# Mutations in a helical minibinder against a Cryobacterium DUF3618 protein

The starting design is a 93-residue minibinder whose two helices, joined by an acidic loop, lie along a helical stretch of the target, a DUF3618 domain-containing protein from Cryobacterium. The first helix follows the target toward its C-terminus and the second runs back. Together they cover a strip of hydrophobic side chains flanked by salt bridges.

Target (possibly one domain of the protein): MTIPTPDESDLARDARQLALVDRVIGLQAEVANLNVTYPNRINALEAELRALLTSRTWKTGRAAVSPLLFARKVLRKIKNRRKA

Starting design: RRRRRRRRLRRLERDLRRFKRIQKEIKEKMEAEFEELERRAARLKRRIADDDDDDDDDEIEELARAVRETAEKYRRKFRAIQRAQREALAELF

The predicted pose of the binder on its target:
């Protein structure tokens, strides 16, 4: 084993630096992959919930055309709370 | 000049260990939170199919908001760590 010259020590540090940079780039790539994977899941889940809400708003809109049915719905809720 | 490079390499090495730990923690917490949101949505859909109640609209909207807020929270966390990674690399030049 020989003592490294200044040039060899610089080459070793350059190699170490490159290895560390490569590992940070690998971590950056992991984040980029997560940023692809999770938006797909989030968009699907949010779209599902919005579609469900829209479908129910359609039902409520039909009930709103009949104010008497809406009023009975509200009164039924009040009566149910008092019975509890 | 040599002392500065050695110091920068040691700092990058510490930053790398920190990035790995933080990134793993964020990924694990994010996965757990999204899985819980997905389970909440599935339970909510089953309850609505079984018993349609007017109060369910508020719960649907609240869950949709929670999904969006959780997504935004983790998007900010990933942006922050990506910025830190870029800054750590930039100090080598």
């Amino acid at each position: 084993m020989t003592i490294p010259t200044p040039d060899e020590s610089d080459l070793a540090r350059d190699a170490r630096q490159l290895a560390l940079v490569d590992r940070v780039i690998g971590l950056q790539a992991e984040v980029a992959n997560l940023n692809v994977t999770y938006p797909n899941r989030i968009n699907a889940l949010e779209a599902e919930l919005r579609a469900l809400l829209t479908s129910r708003t359609w039902k409520t809109g039909r009930a709103a055309v009949s104010p008497l049915l809406f009023a009975r719905k509200v009164l039924r809720k009040i009566k149910n709370r008092r019975k509890a | 000049r040599r002392r500065r490079r050695r110091r920068r390499l040691r700092r990058l090495e510490r930053d790398l260990r920190r990035f790995k730990r933080i990134q793993k923690e964020i990924k694990e917490k994010m996965e757990a939170e999204f899985e819980e949101l997905e389970r909440r949505a599935a339970r909510l859909k089953r309850r609505i199919a079984d018993d349609d109640d007017d109060d369910d609209d508020d719960e649907i909207e609240e869950l949709a908001r929670a999904v969006r807020e959780t997504a935004e929270k983790y998007r900010r966390k990933f942006r922050a760590i990506q910025r830190a990674q870029r800054e750590a690399l930039a100090e080598l030049f």

All structures and changes in binding come from computation, not measurement. Each variant is built on the best design so far, the incumbent, and compared with it. Mutated residues always belong to the binder.

## L9I+E13P

In the first helix, Leu9 rests against target Arg13 and Gln17, while Glu13 pairs with Arg16 and touches Leu20. Adding L9I+E13P is predicted to weaken binding. Ile9 keeps only the contact with target Gln17, and Pro13 only that with Leu20. Proline removes a salt bridge and probably also strains the helix.

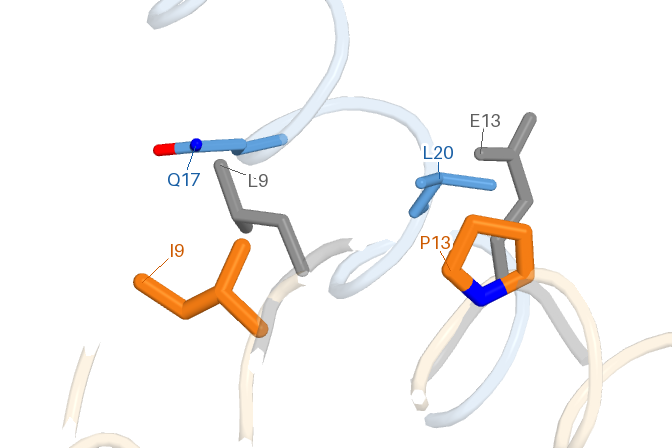
L9I+E13P beside target Gln17 and Leu20 (blue), with old side chains gray, new ones orange and the old binder overlaid on the new pose. Each close-up shows one of several predicted models, with close polar atoms joined by dashes; the description keeps to bonds found in a majority of the models.

## K27L+M30E

Lys27 lies against target Leu34, and Met30 against target Tyr38. Of the incumbent and this variant, the better predicted binder is the incumbent. Leu27 hardly reaches its partner, Glu30 stays on the ring, and binder Glu31 and Glu38 each lose a polar contact. A carboxylate may suit this aromatic surface less well than methionine.

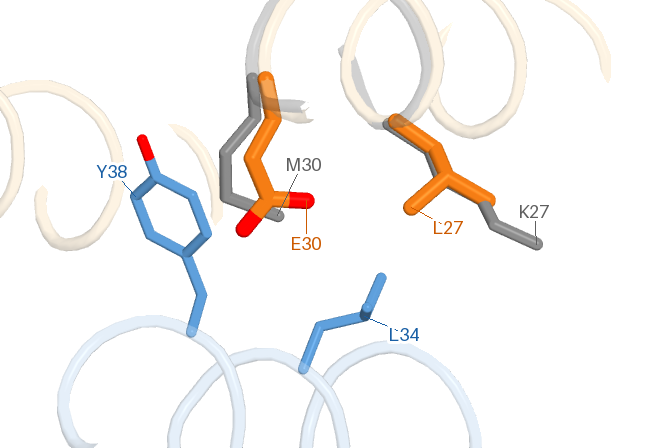
K27L+M30E in overlay, with target Leu34 and Tyr38.

## R5Y+D54E+R68E

Arg5 touches target Arg13 and pairs with Asp14, Asp54 grazes target Arg56, and Arg68 pairs with target Glu46 near Arg50. The modelled variant binds far less tightly than the incumbent. Tyr5 trades its salt bridge for hydrogen bonds to target Gln17 and the Arg13 backbone, and Glu54 stays peripheral. Glu68 pairs with target Arg50 but faces the like charge of Glu46. Removing two arginines from acidic partners plausibly explains the loss.

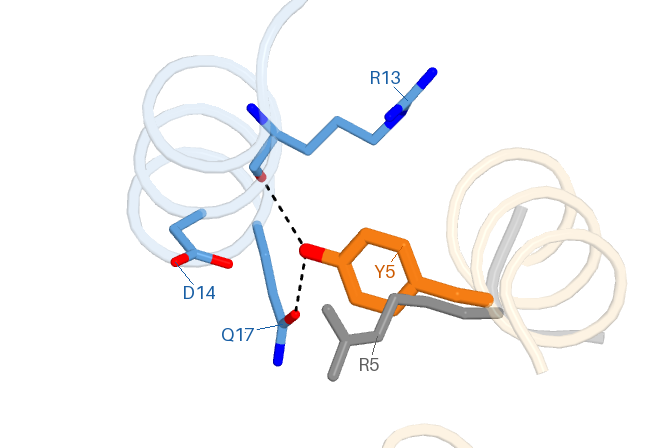
R5Y in overlay, with target Arg13, Asp14 and Gln17.

## K45L+R68L

Lys45 and Arg68 form salt bridges with target Glu48 and Glu46, respectively. When both become leucine, predicted binding declines. Leu45 shifts to target Leu52 and Leu68 leans on target Glu46, packing that apparently does not repay the lost charge pairs.

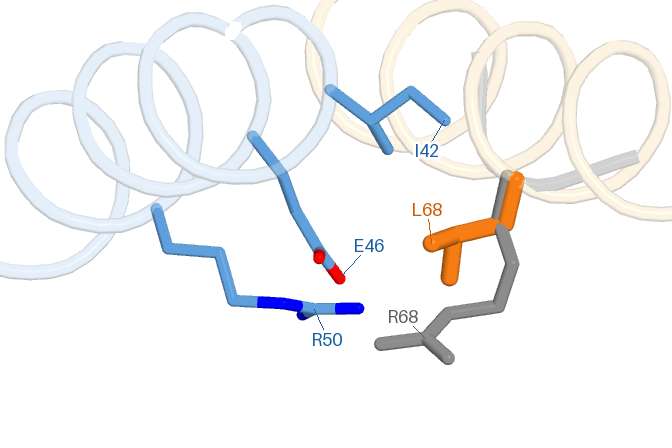
R68L in overlay, with target Ile42, Glu46 and Arg50.

## R10D+A64R

Arg10 has no lasting contact, and Ala64, in the second helix, touches target Leu49. Adding R10D+A64R is expected to tighten binding, and both mutations are carried forward. Asp10 pairs with target Arg16. Arg64 pairs with target Glu46 and lies along Leu49 and Arg50, despite the latter's like charge. Better charge matching at either site, or both, is the likely benefit.

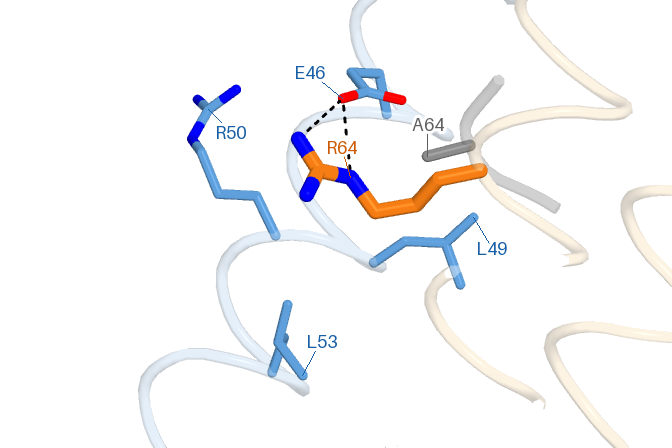
A64R with target Glu46, Leu49, Arg50 and Leu53.

## R64Y+V67Y+Q85T

Arg64 pairs with target Glu46, Val67 touches target Leu45, and Gln85 meets target Val24 and Gln28. Between this variant and the incumbent, the prediction favors the incumbent by a wide margin. Tyr64 exchanges the salt bridge for a backbone hydrogen bond, Tyr67 adds target Ile42, and Thr85 keeps only Val24. Distant binder residues Leu16 and Gln23 lose contacts with target Leu27, suggesting that the bulky rings disturb how the helices sit.

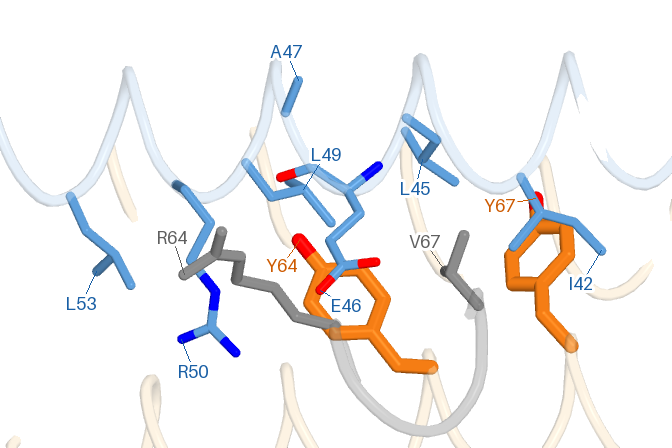
R64Y+V67Y with target Ile42, Leu45, Glu46 and Leu49.

## F34I+V67L+L89M

Phe34 sits against target Arg41 and Ile42, Val67 against target Leu45, and Leu89 against target Val21 and Val24. The variant is predicted to bind more tightly and becomes the incumbent. Ile34 and Met89 keep the same partners, while Leu67 spans target Ile42, Leu45 and Glu46. Binder Ala41 also gains target Leu45, and binder Ala71 and Tyr74 engage target Tyr38. A closer central fit seems likely, though no single mutation can be credited.

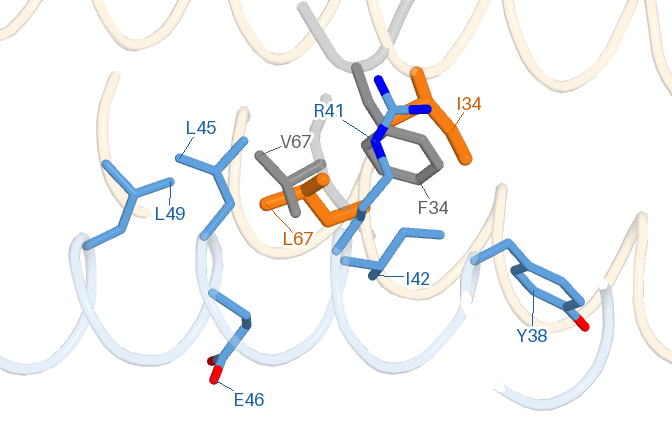
F34I+V67L with target Tyr38, Arg41, Ile42, Leu45 and Glu46.

## R6D+A71I+F78R

Arg6 grazes target Arg16, Ala71 contacts target Tyr38 and Ile42, and Phe78 covers target Val31, Leu34 and Tyr38. With these mutations introduced, computed binding declines. Asp6 pairs with target Arg13, and Ile71 touches target Pro39 and Ile42 but loses a backbone hydrogen bond to Tyr38. Arg78 hydrogen-bonds to target Asn35 and leaves Leu34 and Tyr38. The lost aromatic cover may outweigh the polar gains.

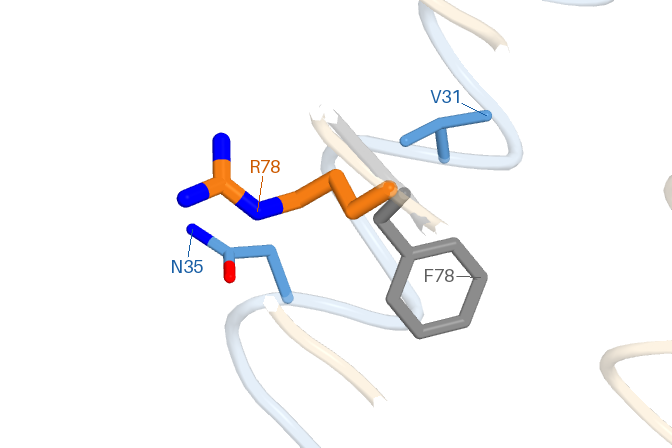
F78R in overlay, with target Val31 and Asn35.

## R6D+F78R

Here Ala71 stays, while peripheral Arg6 and Phe78, on its hydrophobic patch, change as before. Adding R6D+F78R is predicted to weaken binding, so the loss does not require A71I. Asp6 again pairs with target Arg13, and Arg78 touches only target Asn35. Replacing the ring with a charge is the likelier cause, although R6D is not tested separately.

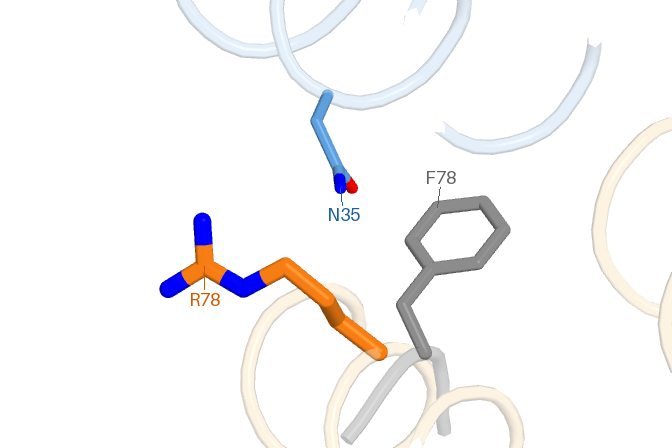
F78R in overlay, with target Asn35.

## K20R+D53E

Lys20 brushes target Leu27, while loop residue Asp53 makes a backbone hydrogen bond to target Arg56 and touches Arg76. Neither design is the clearly better predicted binder, so the incumbent stays. Arg20 settles on target Leu27 but approaches the like charge of Arg23, effects that may cancel. Glu53 has no persistent partner, suggesting that this loop position contributes little.

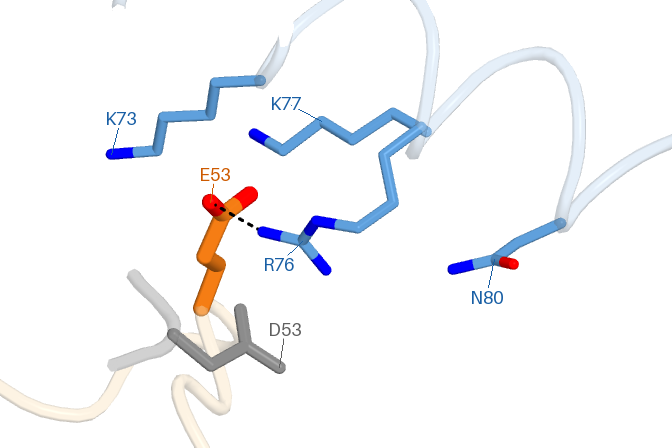
D53E with target Lys73, Arg76, Lys77 and Asn80.

## L12S+A41I+Q82T

Leu12, Ala41 and Gln82 touch target Leu20, Leu45 and Val31, respectively. The modelled variant binds about as tightly as the incumbent and is not retained. Ser12 and Thr82 nearly lose their partners, whereas Ile41 reaches both target Leu45 and Leu49. Packing gained in one place may offset that lost in the others.

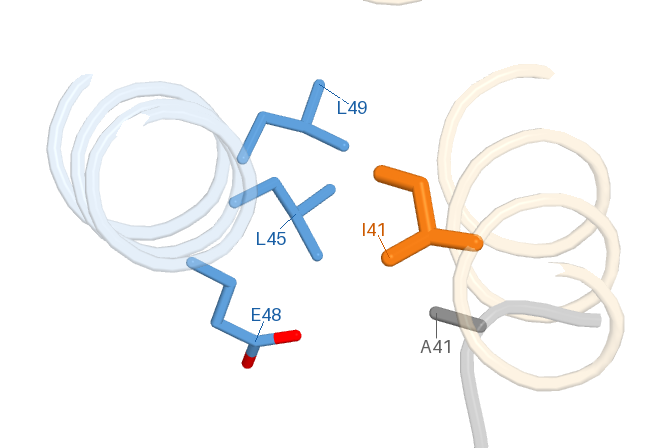
A41I with target Leu45, Glu48 and Leu49.

## K27W+D57F+R64E

Lys27, Asp57 and Arg64 form salt bridges with target Glu30, Arg56 and Glu46, respectively. When all three are replaced, predicted binding declines. Trp27, Phe57 and Glu64 keep only packing against target Leu34, Leu53 and Leu49, in that order. The combined loss of charge pairing is a plausible cause.

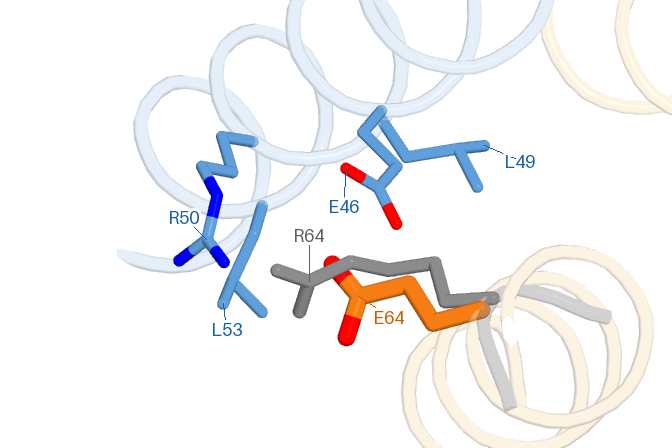
R64E with target Glu46, Leu49, Arg50 and Leu53.

## Q23G+F78Q

Gln23 lies against target Leu27 and Val31, hydrogen-bonding to Glu30 and the Leu27 backbone. Phe78 covers the adjoining hydrophobic patch. Adding Q23G+F78Q is expected to make binding much weaker. Gly23 loses contact, and Gln78 keeps target Val31 and Leu34 but trades Tyr38 for Asn35. Both helices probably lose grip on the same region, and glycine may also destabilize the first.

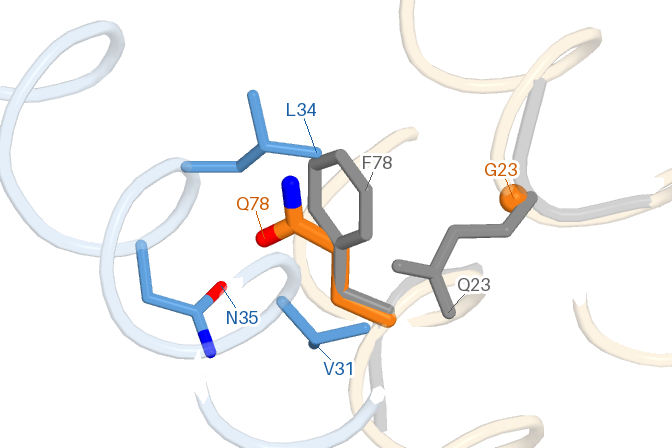
Q23G+F78Q in overlay, with target Val31, Leu34 and Asn35.

## Q23L+D53E

Gln23 hydrogen-bonds to target Leu27 and Glu30, and Asp53 contacts target Arg56 and Arg76. Of the two designs, the incumbent is the better predicted binder. Leu23 touches target Glu30 and Val31 without hydrogen bonds, and Glu53 disengages. Because D53E is tolerated alongside K20R, Q23L is the more probable cause.

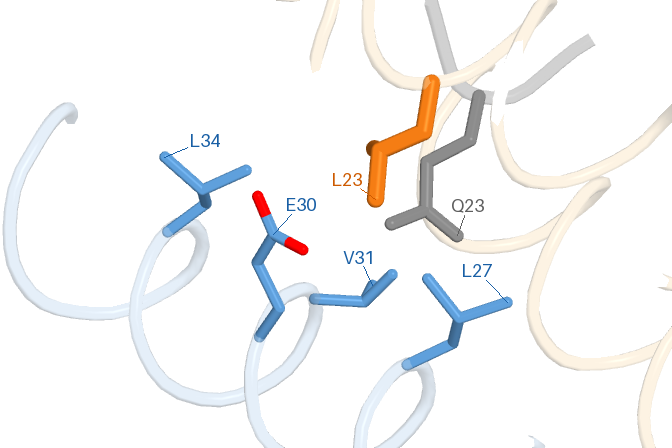
Q23L with target Leu27, Glu30, Val31 and Leu34.

## E13A+Q23H+K45L

Glu13 and Lys45 pair with target Arg16 and Glu48, while Gln23 bonds to target Leu27 and Glu30. The variant is computed to bind less tightly than the incumbent. His23 preserves the packing and the bond to target Glu30, but not the backbone bond. Ala13 and Leu45 each give up a salt bridge, so the cost may be shared.

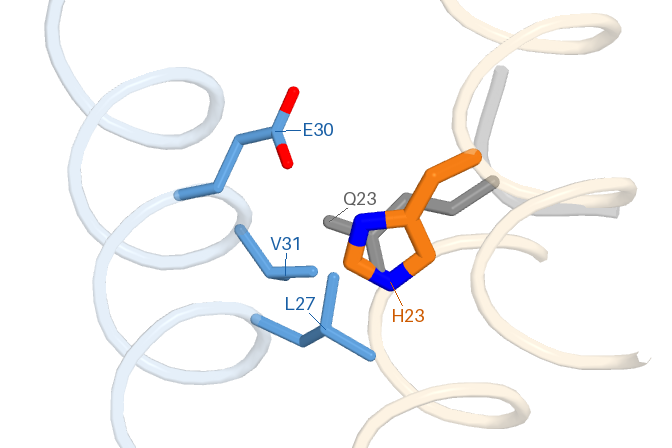
Q23H in overlay, with target Leu27, Glu30 and Val31.

## I34F+K45R

Ile34 rests on target Arg41 and Ile42, and Lys45 pairs with target Glu48. When I34F+K45R is introduced, predicted binding declines. Arg45 keeps the salt bridge and adds target Leu52. The restored Phe34 meets target Tyr38 and Ile42, while binder Ala71 loses its backbone hydrogen bond to that tyrosine. Isoleucine may fit better here, though K45R could contribute.

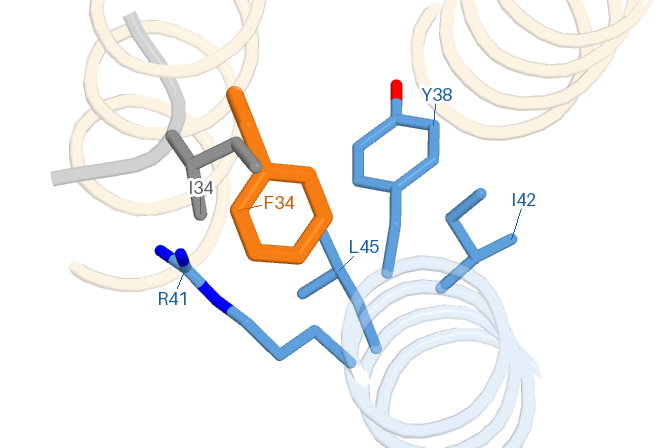
I34F with target Tyr38, Arg41, Ile42 and Leu45.

## D53N+L92I

Asp53 contacts target Arg56 and Arg76, and Leu92 touches target Gln17. Adding D53N+L92I is predicted to make little difference, leaving the incumbent in place. Asn53 retains the backbone hydrogen bond to target Arg56 and Ile92 keeps its partner, consistent with mild changes at the ends of the interface.

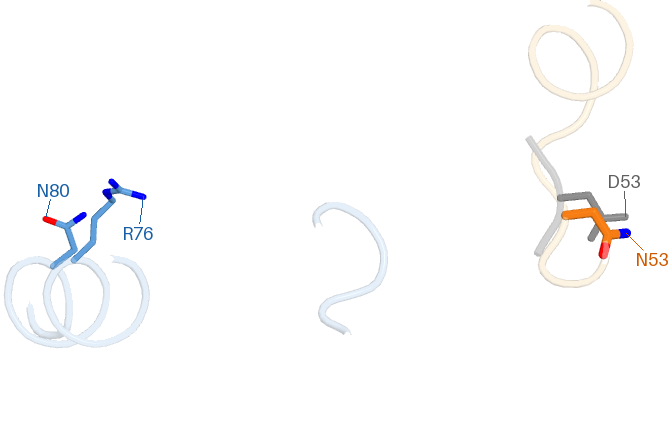
D53N with target Arg76 and Asn80.

## Q23I+F78Y+Q85I

Gln23 and Phe78 both meet the target around Val31, and Gln85 touches target Gln28. The prediction favors neither design, and the incumbent is kept. Tyr78 and Ile85 preserve their predecessors' contacts, while Ile23 keeps only target Val31, which binder Ile81 now also reaches. The Gln23 hydrogen bonds thus appear dispensable in this setting, perhaps because other contacts compensate.

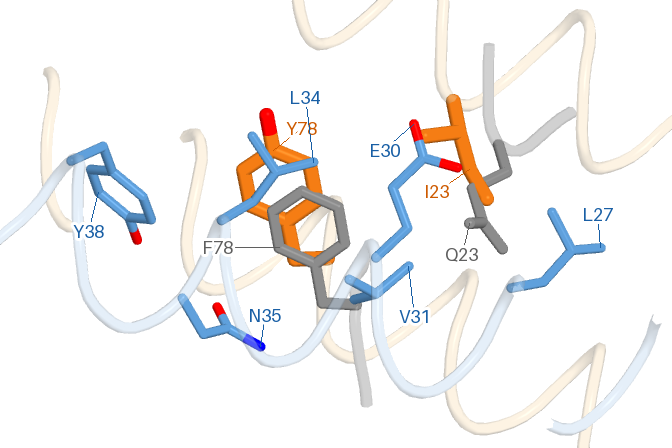
Q23I+F78Y with target Leu27, Glu30, Val31, Leu34 and Tyr38.

## E35D+R64K

Glu35 scarcely reaches target Arg41, while Arg64 pairs with target Glu46 and lies along Leu49 and Arg50. The modelled variant binds about as tightly as the incumbent and is not carried forward. Lys64 touches only target Leu49, and binder Arg68 also loses its salt bridge to target Glu46. A new bridge between Asp35 and target Arg41 may make up the difference.

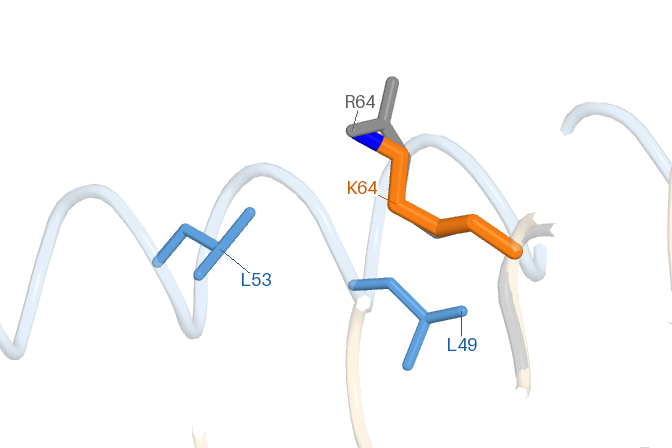
R64K in overlay, with target Leu49 and Leu53.

## R10D+F34I+A64R+V67L+L89M

The best design overall carries these five mutations. It is predicted to bind better than the starting design, and its interface is modelled with confidence.

Final design: RRRRRRRRLDRLERDLRRFKRIQKEIKEKMEAEIEELERRAARLKRRIADDDDDDDDDEIEELRRALRETAEKYRRKFRAIQRAQREAMAELF

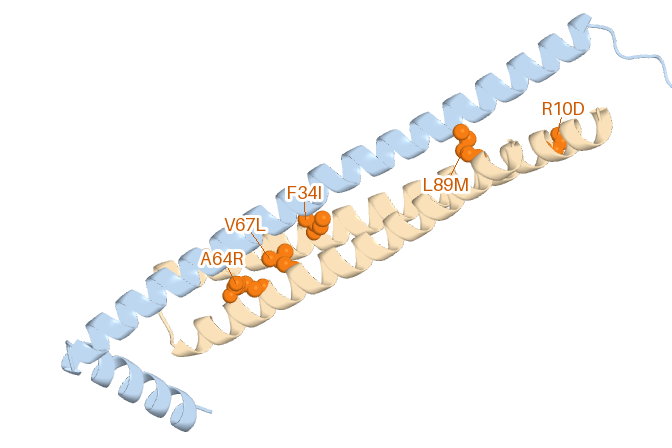
The final complex, with the target pale blue, the binder pale orange and side chains that differ from the start as orange spheres.

## What the target wants from a binder

The predictions favor continuous cover of the target's hydrophobic strip from Leu20 to Leu53. Medium aliphatic side chains at binder positions 34 and 67 suit the area around target Ile42, and phenylalanine or tyrosine at binder position 78 suits target Val31, Leu34 and Tyr38. Binder Gln23 supplies both packing and hydrogen bonds, although isoleucine is tolerated in one combination.

Along the flanks, the predictions favor complementary charge: acids at binder positions 10 and 13 for target Arg16, and bases at binder positions 5, 27 and 45 for target Asp14, Glu30 and Glu48. Bases are also favored at binder positions 64 and 68, near target Glu46. Binder positions 20, 53 and 92 appear to accept conservative changes.

The changes to avoid are proline or glycine at helical contact positions, bulky rings at binder positions 34, 64 and 67, nonaromatic polar residues at 78, and swapping several salt bridges for hydrophobic contacts. Because every variant combines mutations, each of these preferences remains an inference.